# Tuning a minibinder against bacterial dihydrofolate reductase

Target, bacterial dihydrofolate reductase: MKIILIAAMAKNRVIGRDNAIPWHIPGEQQRFKAITMGHTLIMGRKTFESIGRALPGRKTIIISRNIEYQAKGCLTATSLTEALALCPKEATIFIAGGGEIYRQALEMAEAIYLTVLDREVDGEVLFPEFDPEQLRKISAERVNGPEAYTFSVYQR

Starting binder, 89 residues: QIEKKMKYYSKKIKKMRKAKSKKEKEKKAKELLTEIVLGLLKLEDLKDKIKIIKFVIEKIPKDFPSLKYRASQLLRVYLEDYAEEKKKQ

Predicted structure:
């Protein structure tokens, strides 16, 4: 079982707000698709509902404290522990947010795939801090454009 | 032994049946689900997981439909994983 956090954040670590992500990153959806295709996604209910549908070609597990929560084309769980029990032993698992799910999964993750914008954004939800010496940056790709960012891979 | 685990879960389900309110039933269902999930994660053998979860599903009372749904979801996934393992042999 291989656990990877995948996230996009502002320079000040903001990953979103309850009602919207206040930015658009050109090409990020294509990169996210390319990385996660054929694998498992675990995400919180709010993150899933902002996407609005099950993403094709990926096994999606949605975490909600509501034991009655269901979503078409997805598996549902009441905790990260229950979500992991729904994963095959040799699965590659991408944790796609929100902030609480990232915090819970950080210690068990072997990698972080992280897009960082060049700017600060107002918001109350933050990506958890991690020690970049314990999770080594093994690559970085700078992307210039209307919304400049750096895509980095950190690995234990 | 899986029979020891099945006996343990049977006793827990019996206590859960004493819950009367919807709120109390949901609390007991989540607590038992957590125990079952933790127990399943400690097992390596898919056949043992399948045997335990089938036993649990049969014992869950009708007035706990959300717990039965979650347990059935686990069973479906484990059956799919077991079938995939047999294809690789």
């Amino acid at each position: 079982m291989k656990i990877i956090l995948i996230a996009a954040m502002a320079k000040n670590r903001v990953i979103g707000r309850d009602n919207a992500i206040p930015w658009h990153i050109p090409g990020e959806q294509q990169r996210f698709k390319a990385i996660t295709m054929g694998h498992t996604l675990i995400m919180g209910r709010k993150t899933f509902e902002s996407i609005g549908r099950a993403l094709p070609g990926r096994k999606t597990i949605i975490i909600s404290r509501n034991i009655e929560y269901q979503a078409k084309g997805c598996l549902t769980a009441t905790s990260l522990t229950e979500a992991l029990a729904l994963c095959p032993k040799e699965a590659t698992i991408f944790i796609a947010g929100g902030g609480e799910i990232y915090r819970q999964a950080l210690e068990m993750a072997e990698a972080i795939y992280l897009t960082v914008l060049d700017r600060e954004v107002d918001g109350e939800v933050l990506f958890p801090e991690f020690d970049p010496e314990q999770l080594r940056k093994i690559s970085a790709e700078r992307v210039n454009g209307p919304e400049a960012y750096t895509f980095s891979v950190y690995q234990r | 032994q899986i029979e020891k685990k099945m006996k343990y879960y049977s006793k827990k389900i019996k206590k859960m049946r004493k819950a009367k309110s919807k709120k109390e039933k949901e609390k007991k269902a989540k607590e038992l689900l957590t125990e079952i999930v933790l127990g399943l994660l400690k097992l390596e053998d898919l056949k043992d997981k399948i045997k335990i979860i089938k036993f649990v599903i049969e014992k869950i009372p009708k007035d706990f439909p959300s717990l039965k749904y979650r347990a059935s979801q686990l069973l479906r996934v484990y059956l799919e994983d077991y079938a995939e393992e047999k294809k690789k042999q």

The site spans the target's loop from Arg65 to Gln70, a strand bearing Leu75 and Thr76, a helix from Thr81 to Leu86, and the loop around Pro88. The binder meets it with helices 2 and 4. Every structure and binding outcome here comes from computation, not measurement.

## Step 1: R70Q+D81G

Q: What is R70Q+D81G likely to do to binding?

A: Likely diminish it greatly. In the starting binder's helix 4, Arg70 hydrogen-bonds to the backbone of target Ile67, Tyr69 and Thr76, while Asp81 rests against target Pro88. The variant cannot be placed reliably. Glutamine is probably too short to reproduce arginine's network, but glycine can also destabilize a helix, so either replacement could be responsible. Neither is kept.

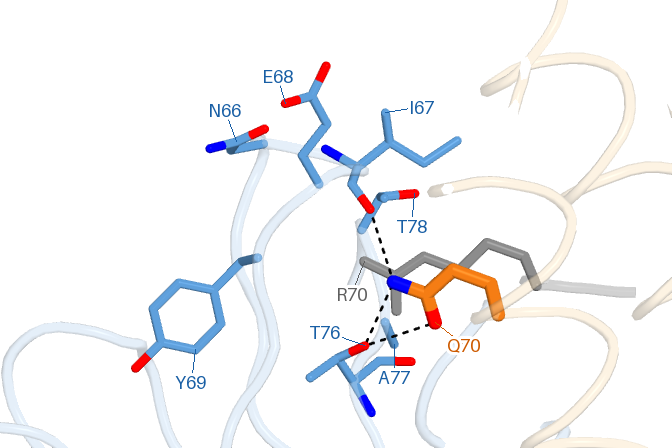
R70Q near target Ile67, Tyr69 and Thr76, with the old side chain gray, the new one orange and target residues blue. Throughout, dashed lines are the polar contacts of just the one model drawn; some don't hold up in repeat predictions, and the text doesn't count them.

## Step 2: V77L+Y78F

Q: Judge the V77L+Y78F variant: does predicted binding drop?

A: Yes, steeply. In helix 4, binder Val77 lies against target Leu75 and Leu86, and binder Tyr78 hydrogen-bonds to the backbone of target Ala85. No dependable complex emerges for the variant. Phenylalanine lacks the bonding hydroxyl and leucine may crowd its neighbours, though the effects cannot be separated. The starting design stays.

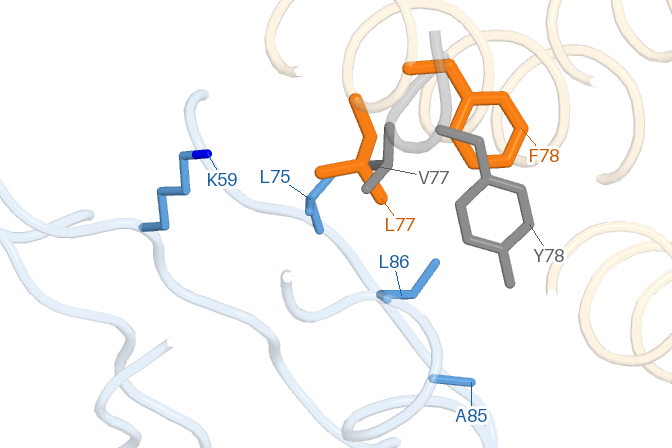
V77L+Y78F beside target Leu75, Ala85 and Leu86.

## Step 3: R70L+L74V

Q: What is the net effect of R70L+L74V on binding?

A: A large predicted loss. Binder Leu74 originally covers target Ala85 and Leu86, one turn from the binder's Arg70. In the variant the binder relocates: its Leu70 meets target Met37, Gly38 and Gly57, and its Val74 meets target Met37. Leucine cannot make arginine's hydrogen bonds, which plausibly hold the binder in place, although the smaller valine may contribute. The pair is dropped.

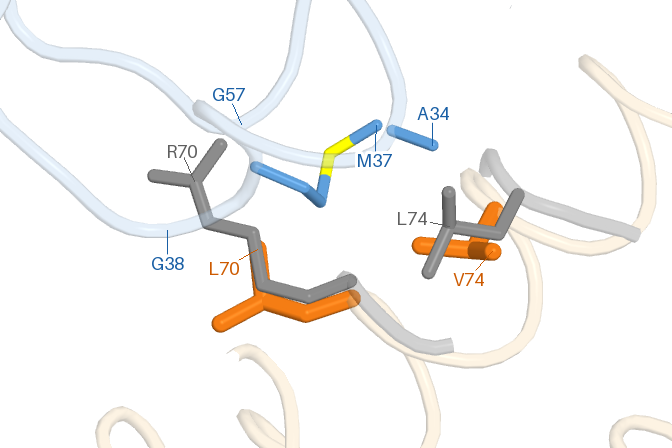
R70L+L74V near target Met37, Gly38 and Gly57, with the old binder laid onto the new pose.

## Step 4: E26T+Y69R

Q: Does E26T+Y69R affect how the binder binds?

A: It doesn't appear to in the prediction. Binder Glu26, in helix 2, sits near the similarly charged target Glu68, whereas threonine only grazes target Ile67. At binder position 69 in helix 4, arginine leans on target Gln70 as tyrosine does. Removing the like-charge pairing brings no evident benefit here, and the starting design stays.

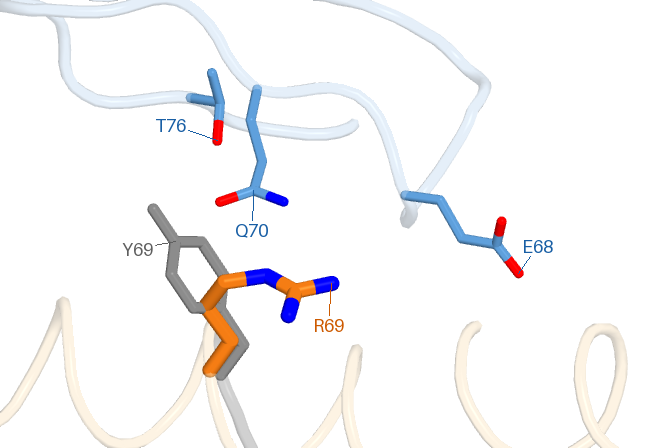
Y69R near target Glu68, Gln70 and Thr76.

## Step 5: L33K+D81W

Q: Which binds more strongly, L33K+D81W or the best design so far?

A: The best design so far, by a wide predicted margin, so it stays. In helix 2, binder Leu33 touches target Glu82; lysine adds a salt bridge to it and a hydrogen bond to target Thr78. Binder Trp81 extends from target Pro88 to Leu86 and Cys87. However, binder Leu74 loses target Ala85 and Leu86, and binder Val37 loses target Thr81. The new contacts seem to cost more valuable central packing.

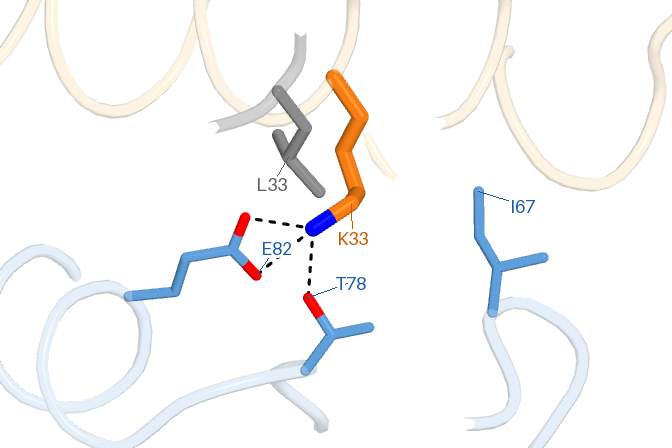
L33K among target Ile67, Thr78 and Glu82.

## Step 6: D81F

Q: Does D81F leave binding unchanged?

A: No, predicted binding goes up. Binder Asp81 reaches only target Pro88, while phenylalanine also covers target Leu86 and Cys87, although binder Leu74 slips off target Ala85. The gain could come from broader packing or from removing a carboxylate beside a largely nonpolar patch. D81F is carried forward.

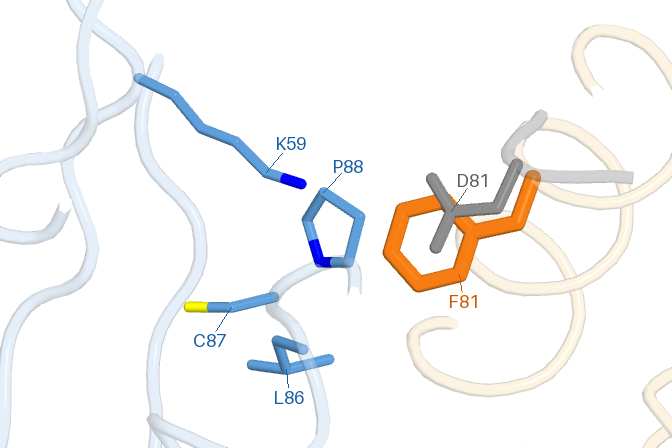
D81F beside target Leu86, Cys87 and Pro88.

## Step 7: Y78K

Q: What is Y78K likely to do to binding?

A: Likely diminish it. Binder Lys78 keeps tyrosine's hydrogen bond to the backbone of target Ala85, but binder Leu41 loses its contact with that alanine. The hydrogen bond alone thus seems insufficient, and the rigid ring may help organize nearby packing. The binder keeps Tyr78.

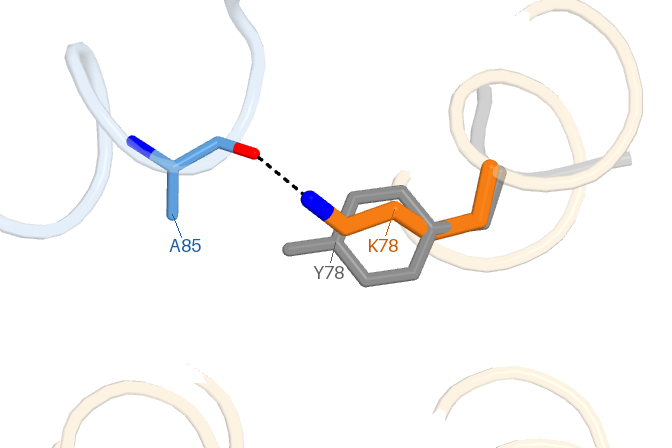
Y78K next to target Ala85.

## Step 8: T34E+V37A

Q: Judge the T34E+V37A variant: does predicted binding drop?

A: No, it climbs. In helix 2, binder Thr34 has no consistent partner, whereas glutamate hydrogen-bonds to target Ser79 and Thr81. Binder Ala37 keeps valine's contacts with target Thr81 and Glu82. The binder's Lys30, Leu33 and Leu38 also gain packing against target Thr78, Ile67 and Thr81, respectively. A longer hydrogen-bond acceptor and a smaller neighbour may together seat the helix more closely. Both replacements are carried forward, with the credit unresolved.

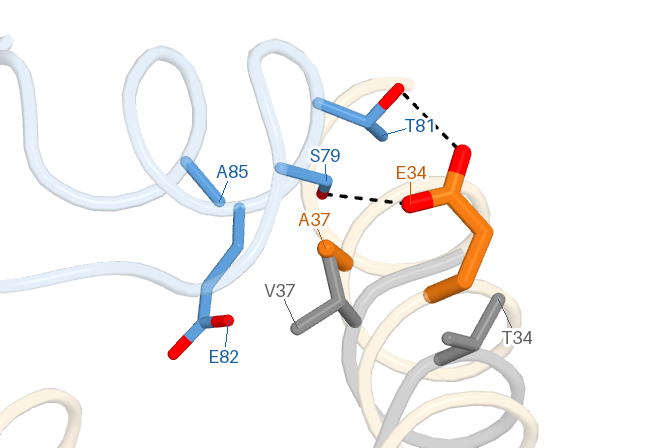
T34E+V37A facing target Ser79, Thr81 and Glu82.

## Step 9: E26T

Q: What is the net effect of adding E26T to the best design so far?

A: None is predicted. Binder Glu26 now lies against target Ile67, still near target Glu68. Threonine removes the charge but hardly reaches that isoleucine, which binder Leu33 also loses. Less repulsion and less packing may cancel. The replacement is not kept.

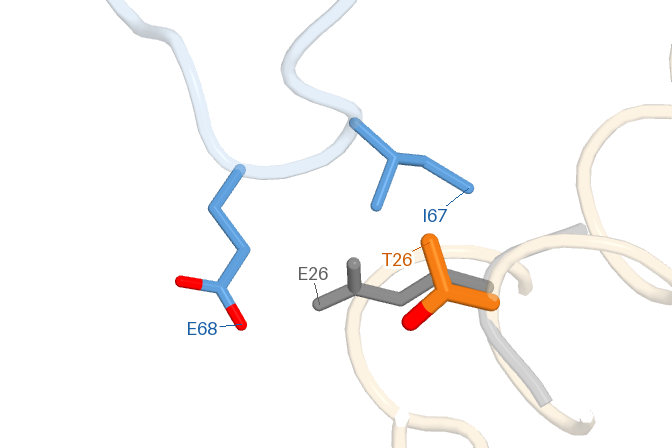
E26T near target Ile67 and Glu68.

## Step 10: K22S+F81L

Q: Does K22S+F81L affect predicted binding?

A: It doesn't appear to. Binder Lys22, in helix 2, only brushes target Glu68, and serine makes no lasting contact. Binder Leu81 retains target Pro88 but gives up target Leu86 and Cys87, which suggests that the ring's wider coverage is dispensable. Neither replacement is adopted.

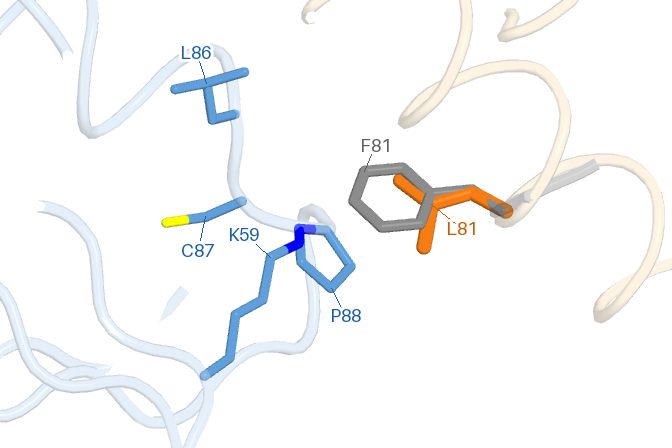
F81L beside target Leu86, Cys87 and Pro88.

## Step 11: F81R

Q: Which binds more strongly, F81R or the best design so far?

A: Neither; they look equivalent as modelled. Binder Arg81 keeps the contact with target Pro88 and trades phenylalanine's other packing for a hydrogen bond to the backbone of target Leu86. Since even a positive side chain serves, the gain from D81F may owe most to removing aspartate. Phenylalanine stays.

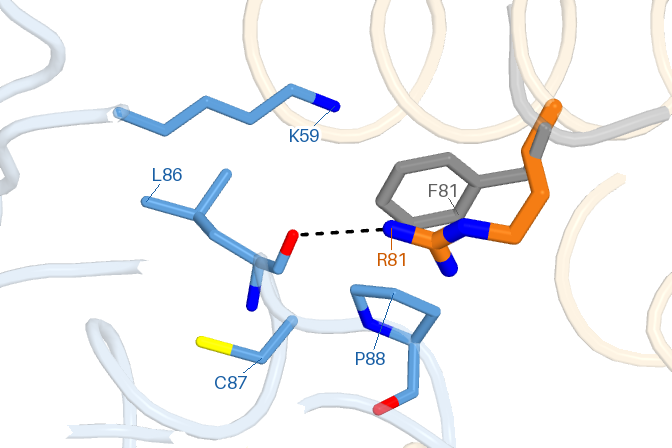
F81R near target Lys59, Leu86 and Pro88.

## Step 12: Y69R

Q: Does Y69R leave binding unchanged?

A: Yes, predicted binding is essentially unchanged. Binder Arg69 takes over tyrosine's contact with target Gln70, so an aromatic ring seems unnecessary here. A salt bridge appears between binder Arg70 and target Glu82 without evident benefit. The replacement is set aside.

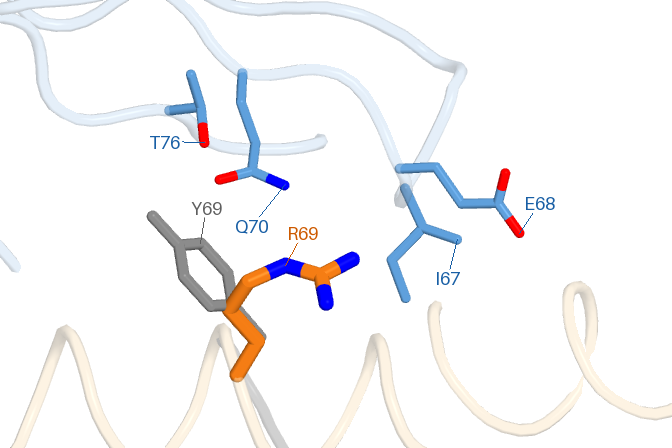
Y69R near target Ile67, Glu68 and Gln70.

## Step 13: K22H+F81V

Q: What is K22H+F81V likely to do to binding?

A: Likely nothing. Binder His22 skims target Glu68 just as lysine does. Binder Val81 keeps only target Pro88 among phenylalanine's partners, again suggesting that modest packing there suffices. The best design so far stays.

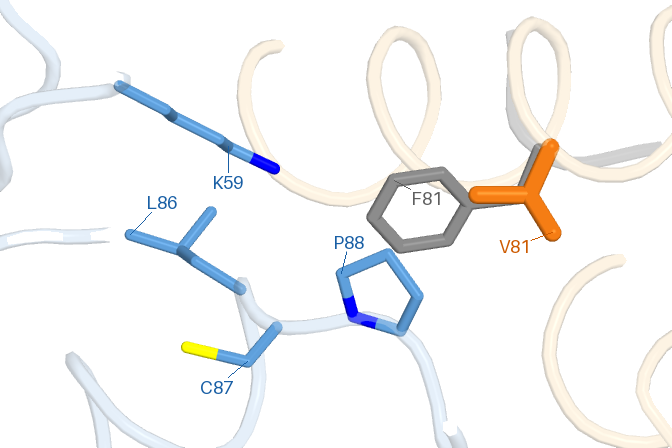
F81V beside target Leu86, Cys87 and Pro88.

## Step 14: A37M+Q73L

Q: Judge the A37M+Q73L variant: does predicted binding drop?

A: Yes, sharply. In helix 4, binder Gln73 fits against target Leu75 and Leu86 and hydrogen-bonds to the backbone of target Thr76. Leucine cannot form that bond and scarcely reaches the strand. Binder Met37 adds target Ala85 to alanine's contacts, but binder Lys30 loses its bond to the backbone of target Arg65. The missing amide, methionine's bulk or both may unseat the binder. The pair is dropped.

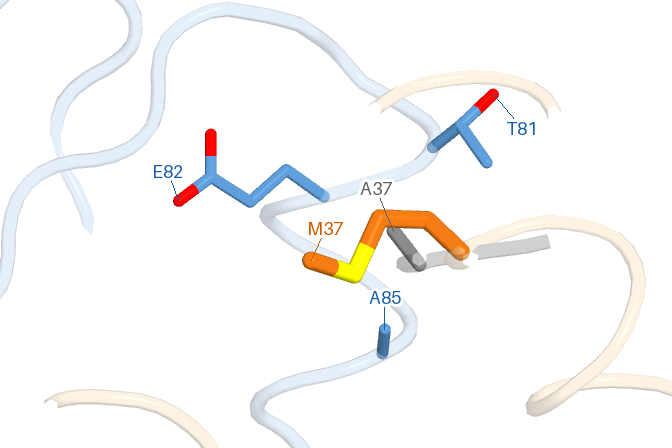
A37M facing target Thr81, Glu82 and Ala85.

## Step 15: Y69K+R76L

Q: What is the net effect of Y69K+R76L on binding?

A: No net effect is predicted. Binder Lys69 exchanges tyrosine's packing against target Gln70 for a hydrogen bond. Further along helix 4, binder Arg76 only grazes target Leu75, and leucine finds no steady partner. Binder Arg70 gains a salt bridge to target Glu82 while binder Val77 loses target Leu75, perhaps an even trade. Neither replacement is kept.

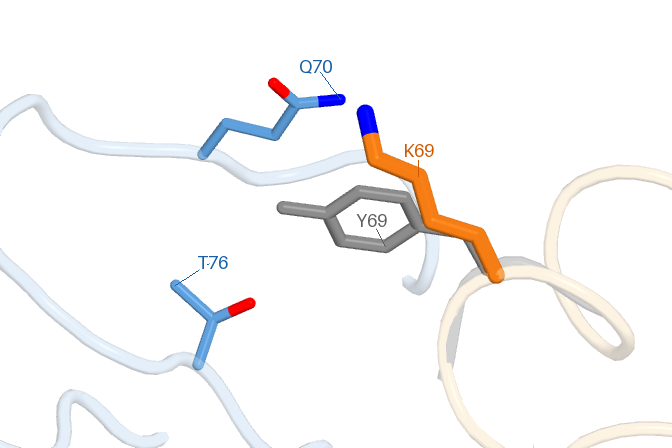
Y69K near target Gln70 and Thr76.

## Step 16: L38T

Q: Does L38T affect how the binder binds?

A: Not noticeably in the prediction. Binder Leu38, in helix 2, rests on target Thr81, which the shorter threonine hardly reaches. This contact probably contributes little. Leucine stays.

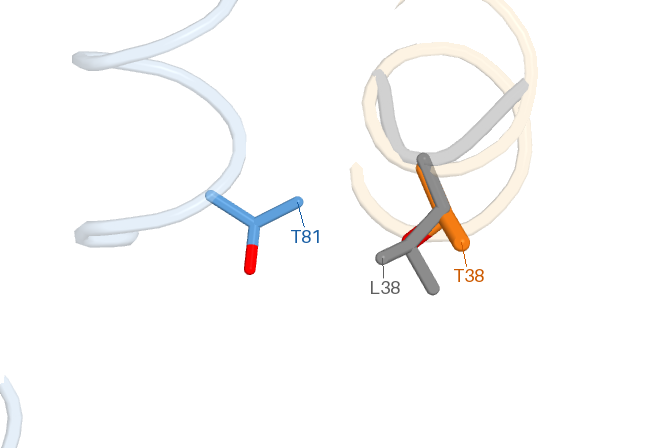
L38T next to target Thr81.

## Step 17: F81Y

Q: Which binds more strongly, F81Y or the best design so far?

A: Neither; their computed binding looks equivalent. Binder Tyr81 preserves the packing against target Leu86, Cys87 and Pro88, and adds hydrogen bonds to target Lys59 and the backbone of target Leu86. These may merely replace bonds to water. Phenylalanine stays.

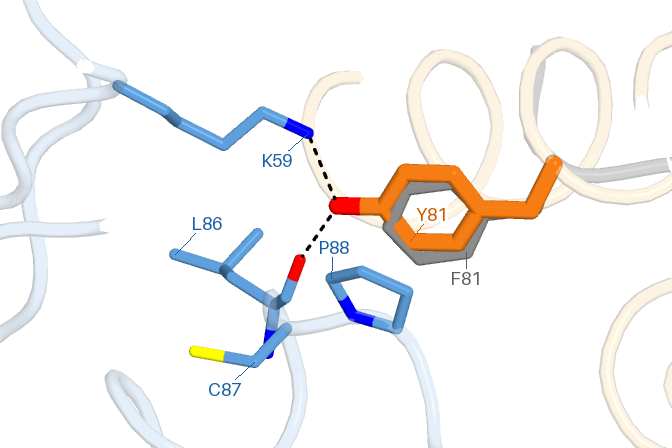
F81Y among target Lys59, Leu86, Cys87 and Pro88.

## Step 18: Y78V

Q: Does Y78V leave binding unchanged?

A: No, predicted binding goes far down. Binder Val78 touches target Leu86 but cannot make tyrosine's hydrogen bond to target Ala85. The binder shifts, gaining contacts at target Pro88 and Lys89 while losing the bond from its Lys30 to target Arg65. Tyrosine's reach and hydroxyl appear to help fix the binder's position, and it is retained.

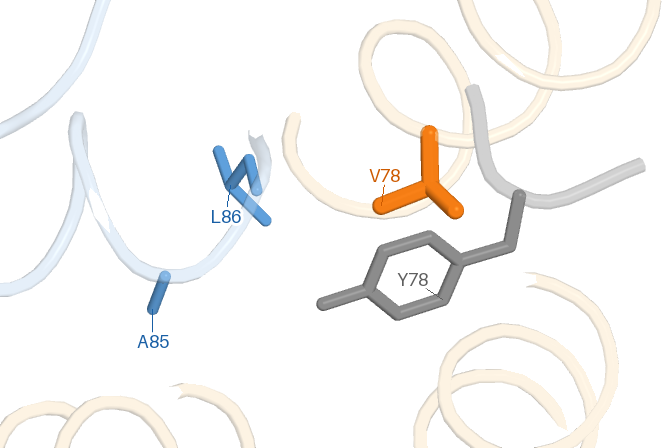
Y78V beside target Ala85 and Leu86.

## The resulting design: T34E+V37A+D81F

The overall best design comes from step 8 and is predicted to bind far better than the starting one.

Final binder: QIEKKMKYYSKKIKKMRKAKSKKEKEKKAKELLEEIALGLLKLEDLKDKIKIIKFVIEKIPKDFPSLKYRASQLLRVYLEFYAEEKKKQ

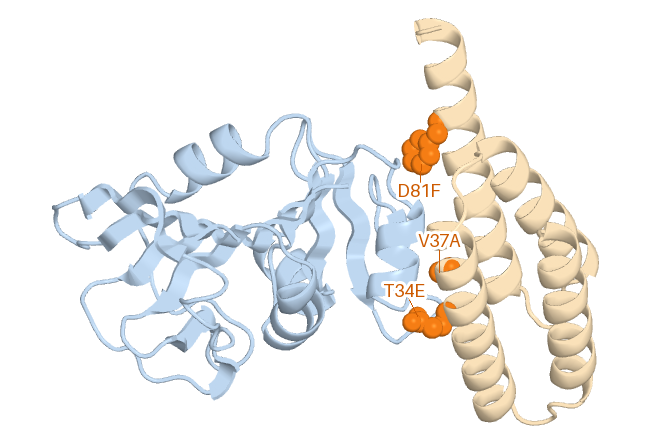
The whole final complex, with the target pale blue, the binder pale orange and the T34E+V37A+D81F side chains as orange spheres.

## What this target wants from a binder

The predictions favor a helix 4 that hydrogen-bonds to the target's exposed backbone: binder Arg70 to target Ile67, Tyr69 and Thr76, binder Gln73 to target Thr76, and binder Tyr78 to target Ala85. The case for tyrosine is the most direct, since the other two change only in paired replacements. Alongside them, the binder's nonpolar Leu74 and Val77 cover the patch formed by target Leu75, Ala85 and Leu86.

On helix 2, the predictions favor binder Glu34, reaching target Ser79 and Thr81, together with a small residue at binder position 37. At binder position 81, phenylalanine outperforms aspartate, and leucine, valine, arginine and tyrosine do about as well as phenylalanine. Binder positions 22, 26, 38, 69 and 76 tolerate the replacements tried.

The predictions disfavor variants that remove the backbone-bonding side chains of helix 4, or that gain new contacts at the expense of central packing.